A binder for this site on 3-isopropylmalate dehydratase from Aquificaceae faced a problem of mixed chemistry. Exposed aromatic rings lay among acidic loops and small polar side chains, so an antibody Fv had to cover nonpolar surface while finding partners for any charges and hydrogen-bonding groups it buried. All the structures here were computed, and effects on binding were estimated from those models rather than measured.

Target sequence: MKVKGDVVKEILEELKSLPFVEEVYITSPREGADVGLLIKGRGKASERIHDINTAVNSVATSSDNPEEWVFVSWEWEEVEGR

Starting Fv: VH: QVQLQESGPGLVAPSQSLSITCTVSGFPLDVSHFNWVRQPPGKGLEWLGMINVLGKTFYNSALKSRLSISKDNSKSQVFLKMNSLHTDDTARYYCARLFGRYLDYWGQGTTVTVSS VL: DIVLTQSPASLSASVGETVTITCRASGNVNNYLAWYQQKQGKSPQLLVYYASNLADGVPSRFSGSGSGTQYSLKINSLQPDDFGSYYCQHLVNGLTFGGGTKLEIK

Co-folded model of the target and the binder:
């Protein structure tokens, strides 16, 4: 059984592998979530939502046992690329 | 801003199938998990199932053989199908958004009566 | 699977009274326990999440407490708008609801 910290670490790695993501910070979760993230990267939020949620949930809610899920709240901040 | 609206057939005969649509507005479907919950007249809440952000489904084990949940992200719709209806399936049917481990937004519900 | 048992099933009280509704879980739910209010003819609304946190817009006369297998919802100084049904809920292999508590005006 994976612990929450290991799941969060995997989520961060998955997000950082996305070509448009520059930085990811752990933040205080919004109501009902287990962890909060601030994701900084290139592009408009509306263009990135699907890819971000796919990356997060490919780890966070991938288990066939929902008790093992990690509920993530995330926010996006558009920044200039490098 | 966030709204969930259920739409169903109203009256259905026993042994037929029930189809209900939840239309979502105010946020994209692929950012949330959705649940179906029903409430028979004068009774409590019964969870039917959920569909997660990735489209994976989970069902109440007592009803699993009769249930199918699906969604269409492009139409912002979540669907419930229940086969082999009984009069005991008469209830108000709700869709609700799961945020964290809790249902933070509920539709108004739609009443389905199963009767000859 | 977790079973949630609410008590009492129904309760009559007067405006201004303080009432307490309980929810017992068949196993430890680690404070992942919510309360919902359902007014007559309306959809349920989230009141409390994570055992003791009030949802946005919920009056401070509502409070949740408990840990492990035993949880409570307390309503101080009942108002006419507080009458209806109350449900506890936990997420395990799906969502599990308590059987409900109907709060009626005396």
């Amino acid at each position: 059984m994976k612990v929450k910290g290991d799941v969060v670490k995997e989520i961060l790695e998955e997000l950082k592998s996305l070509p448009f993501v520059e930085e990811v910070y752990i933040t205080s979760p919004r109501e009902g979530a287990d962890v909060g993230l601030l994701i900084k990267g290139r592009g408009k939020a509306s263009e990135r939502i699907h890819d971000i949620n796919t990356a997060v949930n490919s780890v966070a809610t991938s288990s066939d046992n929902p008790e093992e899920w990690v509920f993530v709240s995330w926010e996006w901040e558009e920044v200039e690329g490098r | 801003q966030v709204q969930l609206q259920e739409s169903g057939p109203g009256l259905v005969a026993p042994s037929q199938s029930l189809s209900i649509t939840c239309t979502v507005s105010g946020f994209p479907l692929d950012v949330s998990h959705f649940n179906w919950v029903r409430q028979p007249p004068g009774k409590g809440l019964e969870w039917l199932g959920m569909i997660n952000v990735l489209g994976k489904t989970f069902y109440n084990s007592a009803l699993k053989s009769r249930l199918s949940i699906s969604k269409d992200n492009s139409k912002s719709q979540v669907f419930l199908k229940m086969n082999s209806l009984h009069t005991d399936d008469t209830a108000r049917y709700y869709c609700a958004r799961l945020f964290g481990r809790y249902l933070d937004y509920w539709g108004q519900g739609t009443t389905v009566t199963v009767s000859s | 699977d977790i079973v949630l048992t609410q008590s009492p099933a129904s309760l009559s009280a007067s405006v201004g009274e303080t009432v307490t509704i309980t929810c017992r879980a068949s196993g430890n739910v680690n404070n992942y326990l919510a309360w919902y209010q359902q007014k007559q003819g309306k959809s349920p609304q989230l009141l409390v999440y994570y055992a003791s946190n009030l949802a946005d817009g919920v009056p401070s006369r509502f409070s949740g407490s408990g840990s492990g297998t035993q949880y409570s919802l307390k309503i101080n100084s009942l108002q006419p708008d507080d009458f209806g049904s109350y449900y506890c809920q936990h997420l395990v292999n799906g969502l599990t609801f308590g059987g409900g508590t109907k709060l009626e005006i005396k």

Residues were numbered sequentially along each chain, without an antibody numbering scheme. In the starting model, heavy-chain D30 hydrogen-bonded to target H50, while heavy-chain K56 and R101 formed salt bridges with target D64 and D34, respectively. Heavy-chain M50 and F58 lay against target W69, and heavy-chain L98 and light-chain L91 against target F71. Each trial made swaps in the best design so far, called the parent, and was compared with it.

Trial 1 combined heavy-chain V53N, G100F and R101I and was predicted to destabilize the complex severely. In the parent, heavy-chain V53 had rested on target N57, and heavy-chain R101 had paired with target D34, hydrogen-bonded to the W69 backbone and lain against F71. Isoleucine could supply neither polar interaction, a plausible cost, but the variant had no reliable binding pose to inspect. It was discarded.

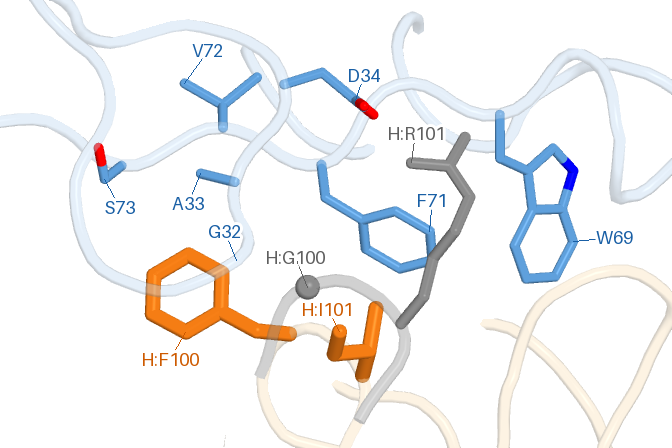
Heavy-chain G100F and R101I near target D34, W69 and F71, with old side chains gray, new ones orange and target residues blue. Dashes in these pictures mark polar contacts in a single prediction; some don't hold up in repeat predictions, and the text doesn't count them.

In trial 2, heavy-chain H33F and light-chain N93S increased predicted affinity. The histidine in CDR-H1 had packed only on target T61, whereas phenylalanine also reached W69 and F71, suggesting that a nonpolar ring suited this aromatic patch. The light-chain serine settled against target E67. Their separate contributions were unknown, and both entered the parent.

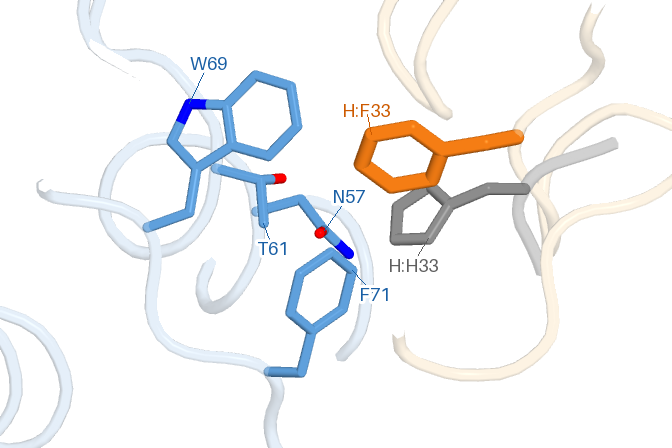
Heavy-chain H33F with target T61, W69 and F71.

Heavy-chain V31I, V53P and G100F, tested in trial 3, were predicted to improve binding and were carried forward. Isoleucine made firmer contact with target N53, and proline kept the contact with target N57. Where glycine had only grazed the surface, the new CDR-H3 phenylalanine covered target G32, A33, F71 and S73, whose small residues probably left room for a ring. G100F alone was therefore unlikely to explain trial 1.

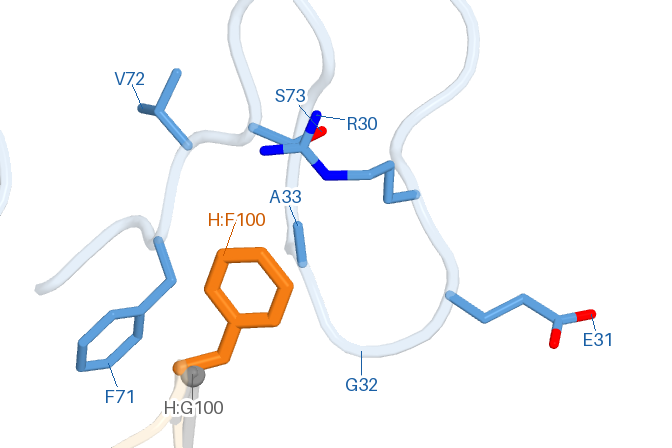
Heavy-chain G100F with target G32, A33, F71 and S73.

Trial 4 introduced heavy-chain F100L and R101P, which were predicted to be highly damaging. No dependable pose emerged, and the parent stood. The swaps removed both the ring over target A33 and F71 and the charge that paired with target D34, and proline may also have distorted CDR-H3. As in trial 1, loss of the arginine accompanied loss of a defined complex.

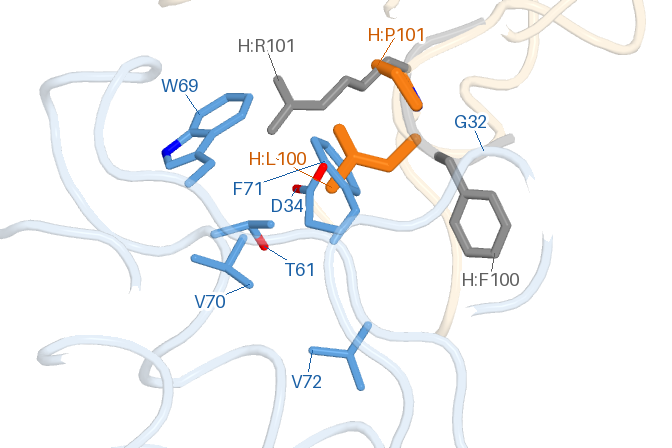
Heavy-chain F100L and R101P, laid onto the parent's pose, near target G32, D34 and F71.

With heavy-chain I31D, M50W and F100E in trial 5, predicted affinity decreased sharply. The new contacts looked attractive: aspartate hydrogen-bonded to target N53, tryptophan reached target P66 as well as W69, and glutamate formed a salt bridge with target R30. However, heavy-chain position 100 lost target F71 and S73, and light-chain Y32 lost its hydrogen bond to target D34. Adding carboxylates to an already acidic site probably cost more than the new pairings returned, and the swaps were dropped.

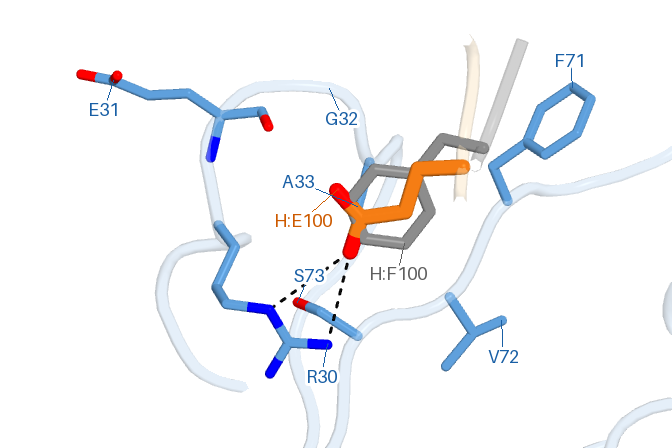
Heavy-chain F100E with target R30, G32, A33 and F71.

Trial 6 paired heavy-chain S32N with Y102R and was predicted to stabilize the complex. The tyrosine had merely brushed target G32, while arginine donated a hydrogen bond to the backbone of target E31 and brought positive charge toward that acidic loop. Heavy-chain position 32 made no lasting contact before or after, so arginine was the likelier contributor, although an indirect effect of asparagine remained possible. Both were retained.

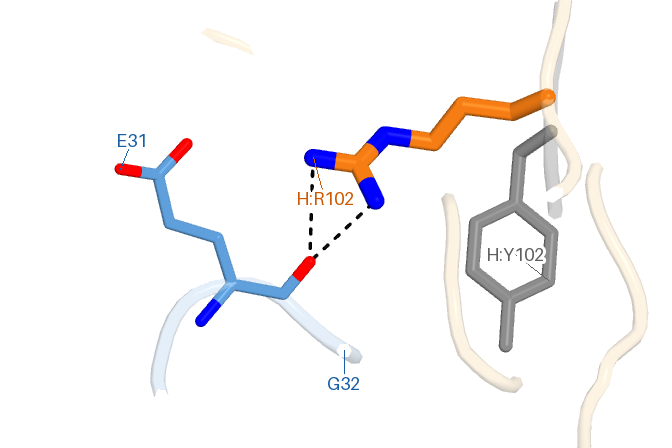
Heavy-chain Y102R with target E31 and G32.

Heavy-chain D30N and L54T were predicted to be neutral in trial 7, leaving the parent unchanged. Asparagine gave up the aspartate's hydrogen bond to target H50, and threonine lost the leucine's glancing contacts with target N57, S58 and S62. These interactions apparently contributed little, perhaps because water could readily replace them.

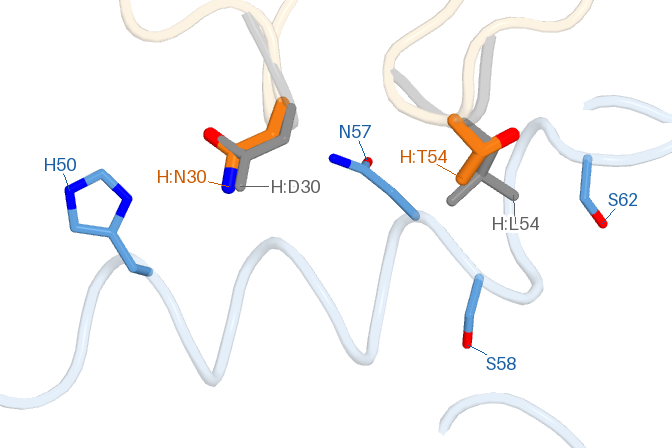
Heavy-chain D30N and L54T with target H50, N57, S58 and S62.

Trial 8 brought together heavy-chain K56L and F99Y with light-chain L91F, a combination predicted to be beneficial. Leucine surrendered the lysine's salt bridge to target D64 and hydrogen bond to the S62 backbone, and simply packed on S62. Tyrosine added a hydrogen bond to target E31, and the light-chain phenylalanine pressed against target W69 and F71, which its predecessor had scarcely reached. Fuller coverage of these rings may have outweighed the lost ion pair. All three swaps joined the parent.

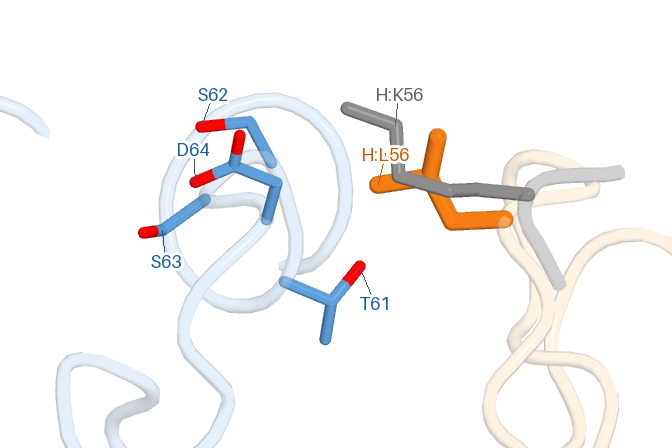
Heavy-chain K56L with target S62 and D64.

In trial 9, heavy-chain Y99W with light-chain F91Y and S93G left predicted affinity essentially unchanged. Tryptophan, also a donor, preserved the hydrogen bond to target E31. Tyrosine held target F71 but not W69, and glycine lost the serine's contact with target P66. A new salt bridge from heavy-chain R102 to target E31 may have offset these losses. The parent was kept.

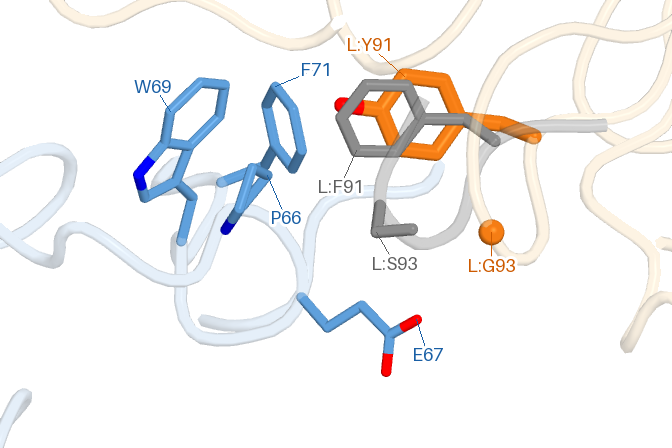
Light-chain F91Y and S93G with target P66, E67, W69 and F71.

The swaps of trial 10, heavy-chain M50G and Y99F with light-chain S93T, were predicted to be tolerated, with no gain to carry forward. Glycine abandoned target W69, phenylalanine lost the hydrogen bond to target E31, and threonine touched target E67 instead of P66. Heavy-chain R102 again paired with target E31. Neither the methionine nor the tyrosine hydroxyl seemed indispensable in this setting.

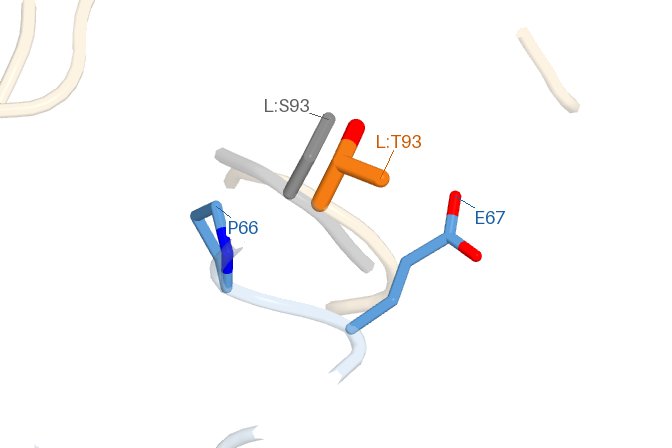
Light-chain S93T with target P66 and E67.

Trial 11 tested heavy-chain I31Y and F33K with light-chain F91Y and was predicted to impair binding greatly. Lysine touched the same target residues as phenylalanine, T61, W69 and F71, but placed a charge there without an acidic partner. The heavy-chain tyrosine lost the isoleucine's contact with target T54, and heavy-chain P28 and D30 lost theirs with target H50. Because light-chain F91Y had been accommodated in trial 9, suspicion fell on the CDR-H1 swaps. The variant was rejected.

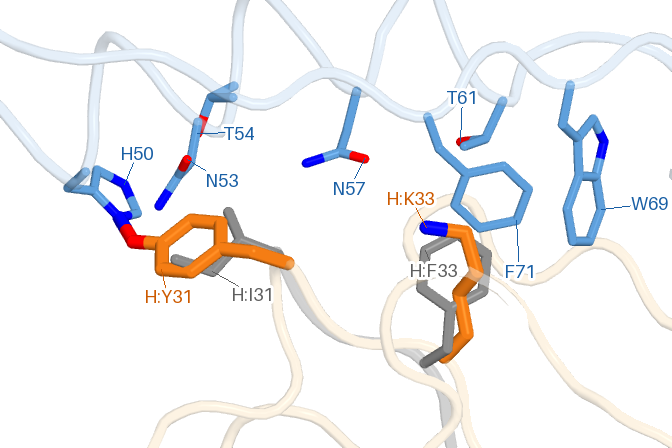
Heavy-chain I31Y and F33K with target H50, T54, T61, W69 and F71.

For trial 12, heavy-chain I31K with light-chain Y50I and S93R, the prediction was strongly deleterious, and nothing was retained. Lysine reached target I49 but lost T54, isoleucine still touched target G32, and arginine gained a salt bridge to target E67. Elsewhere, heavy-chain N52 and P53 drew away from target W69 and T61, respectively. The long charged side chains may have disturbed the fit, though the contacts identified no single cause.

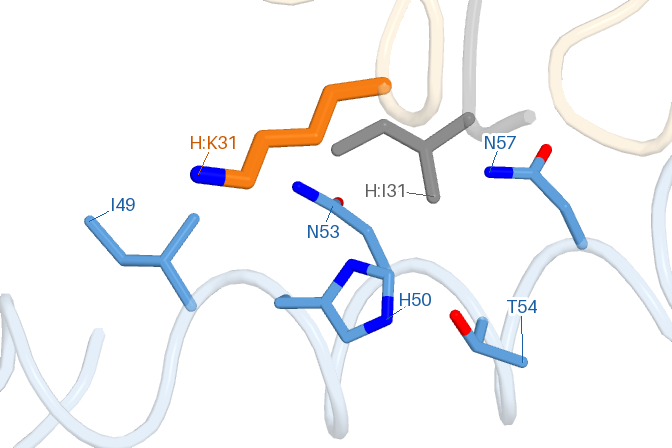
Heavy-chain I31K with target I49, H50, N53 and T54.

Heavy-chain N52S and T57K with light-chain G94A made no appreciable difference to predicted binding in trial 13, and the parent stayed. The shorter serine lost the asparagine's hydrogen bond to the target T61 backbone and its contact with W69, suggesting that neither was essential. The other two positions had no persistent target contact in either form.

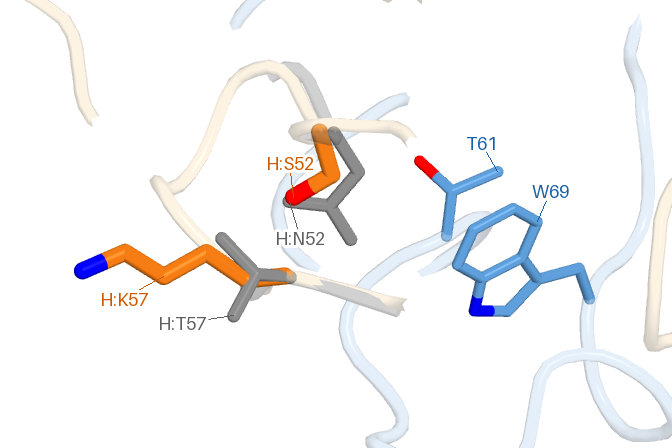
Heavy-chain N52S and T57K near target T61 and W69.

Trial 14 introduced heavy-chain P53Y and light-chain S93W, which were predicted to destabilize the complex markedly and were set aside. Tyrosine hydrogen-bonded to the target S58 backbone but lost the proline's contact with T61, and tryptophan lay on target E67 rather than P66. Heavy-chain F33 also lost target F71. Large rings at these formerly compact positions may have pushed the binder out of its close fit.

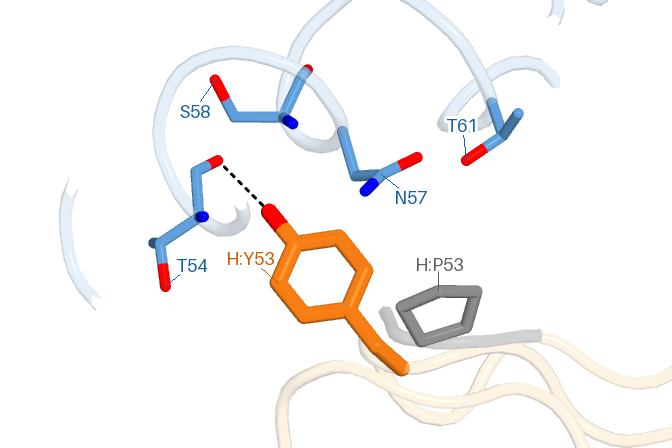
Heavy-chain P53Y with target N57, S58 and T61.

In trial 15, heavy-chain L56K and R102Y with light-chain V92S lowered predicted affinity substantially. Lysine recovered its salt bridge to target D64, but tyrosine lost the arginine's hydrogen bond to the target E31 backbone. Serine still touched target E67, while heavy-chain F33 and N52 lost target F71 and W69, respectively. The restored ion pair evidently could not compensate for the other changes, and the parent stood.

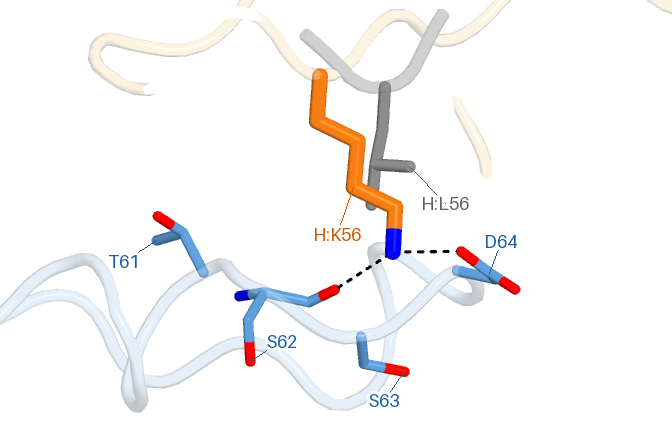
Heavy-chain L56K with target S62 and D64.

Heavy-chain F33K and F100H with light-chain Y50R were predicted to be very damaging in trial 16 and were discarded. Lysine gained a hydrogen bond to target N57, and arginine one to the target A33 backbone, while histidine kept most of the ring's contacts but lost target S73. Together with trial 11, this suggested that burying polar groups against the target's aromatic patch was costly even when contacts survived.

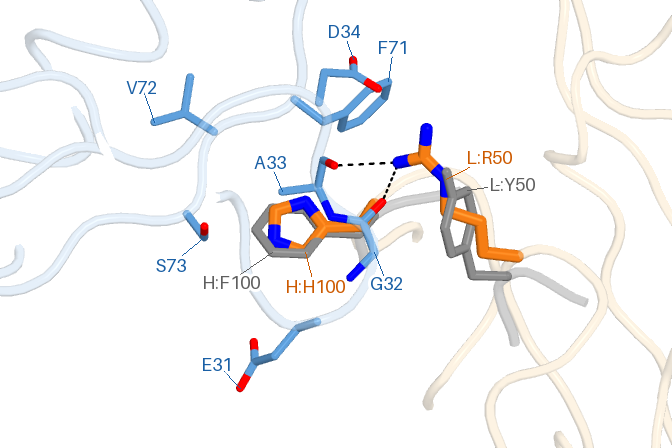
Heavy-chain F100H and light-chain Y50R with target G32, A33, F71 and S73.

Trial 17, heavy-chain F33Y with R101G, was predicted to impair binding severely, and the parent was kept. The pose was too uncertain to show how the added hydroxyl fitted near target T61, W69 and F71. Glycine removed the salt bridge to target D34 and the packing on F71. Every replacement of heavy-chain R101 had now left the complex undefined, although none had been tested alone.

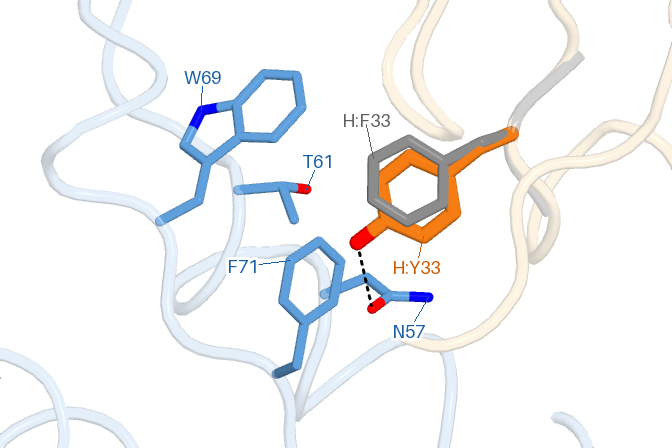
Heavy-chain F33Y near target T61, W69 and F71.

In trial 18, heavy-chain P53S, L56N and F100Y decreased predicted affinity and were not adopted. Serine hydrogen-bonded to target N57 and tyrosine to the target V72 backbone, but serine lost the proline's packing, asparagine only skimmed target S62, and heavy-chain F33 slipped off target F71. The added hydrogen bonds apparently did not repay the weaker nonpolar contact.

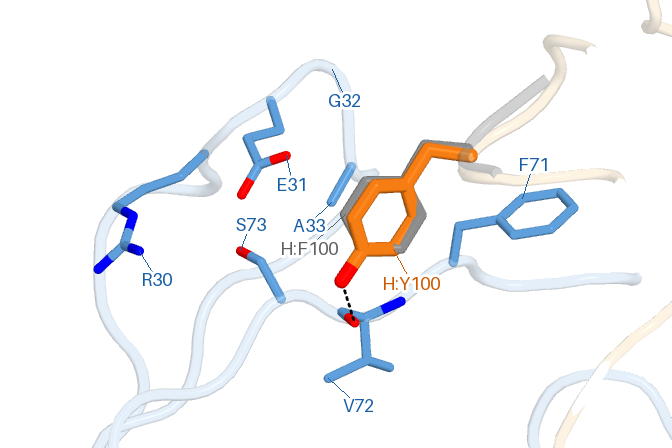
Heavy-chain F100Y with target A33, F71, V72 and S73.

The best design overall came from trial 8 and was predicted to bind far better than the starting Fv, with a confidently modelled interface. It carried heavy-chain V31I, S32N, H33F, V53P, K56L, F99Y, G100F and Y102R, together with light-chain L91F and N93S.

Final Fv: VH: QVQLQESGPGLVAPSQSLSITCTVSGFPLDINFFNWVRQPPGKGLEWLGMINPLGLTFYNSALKSRLSISKDNSKSQVFLKMNSLHTDDTARYYCARLYFRRLDYWGQGTTVTVSS VL: DIVLTQSPASLSASVGETVTITCRASGNVNNYLAWYQQKQGKSPQLLVYYASNLADGVPSRFSGSGSGTQYSLKINSLQPDDFGSYYCQHFVSGLTFGGGTKLEIK

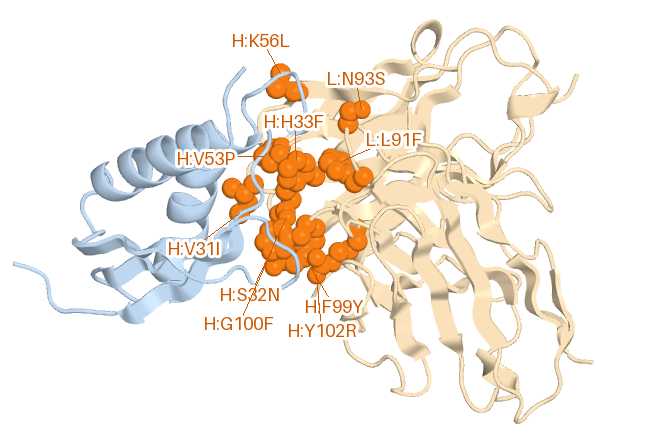
The whole final complex, with the target pale blue, the binder pale orange and side chains that differ from the start as orange spheres.

Although swaps were always tested in groups, the predictions favored a consistent pattern: nonpolar rings over target W69 and F71, supplied by phenylalanine at heavy-chain 33 and 100 and light-chain 91, where tyrosine could also serve. Beside them, they favored heavy-chain R101 paired with target D34 and heavy-chain R102 near target E31. Modest nonpolar side chains suited heavy-chain 31, 53 and 56, against the target's surface from H50 to S62, and a small residue suited light-chain 93. Heavy-chain 30, 50, 52, 54 and 99 allowed some variation. The changes to avoid, by these predictions, were removing heavy-chain R101, placing charge at heavy-chain 31, 33 or 100, crowding heavy-chain 53 or light-chain 93, and trading close packing for an extra hydrogen bond or salt bridge.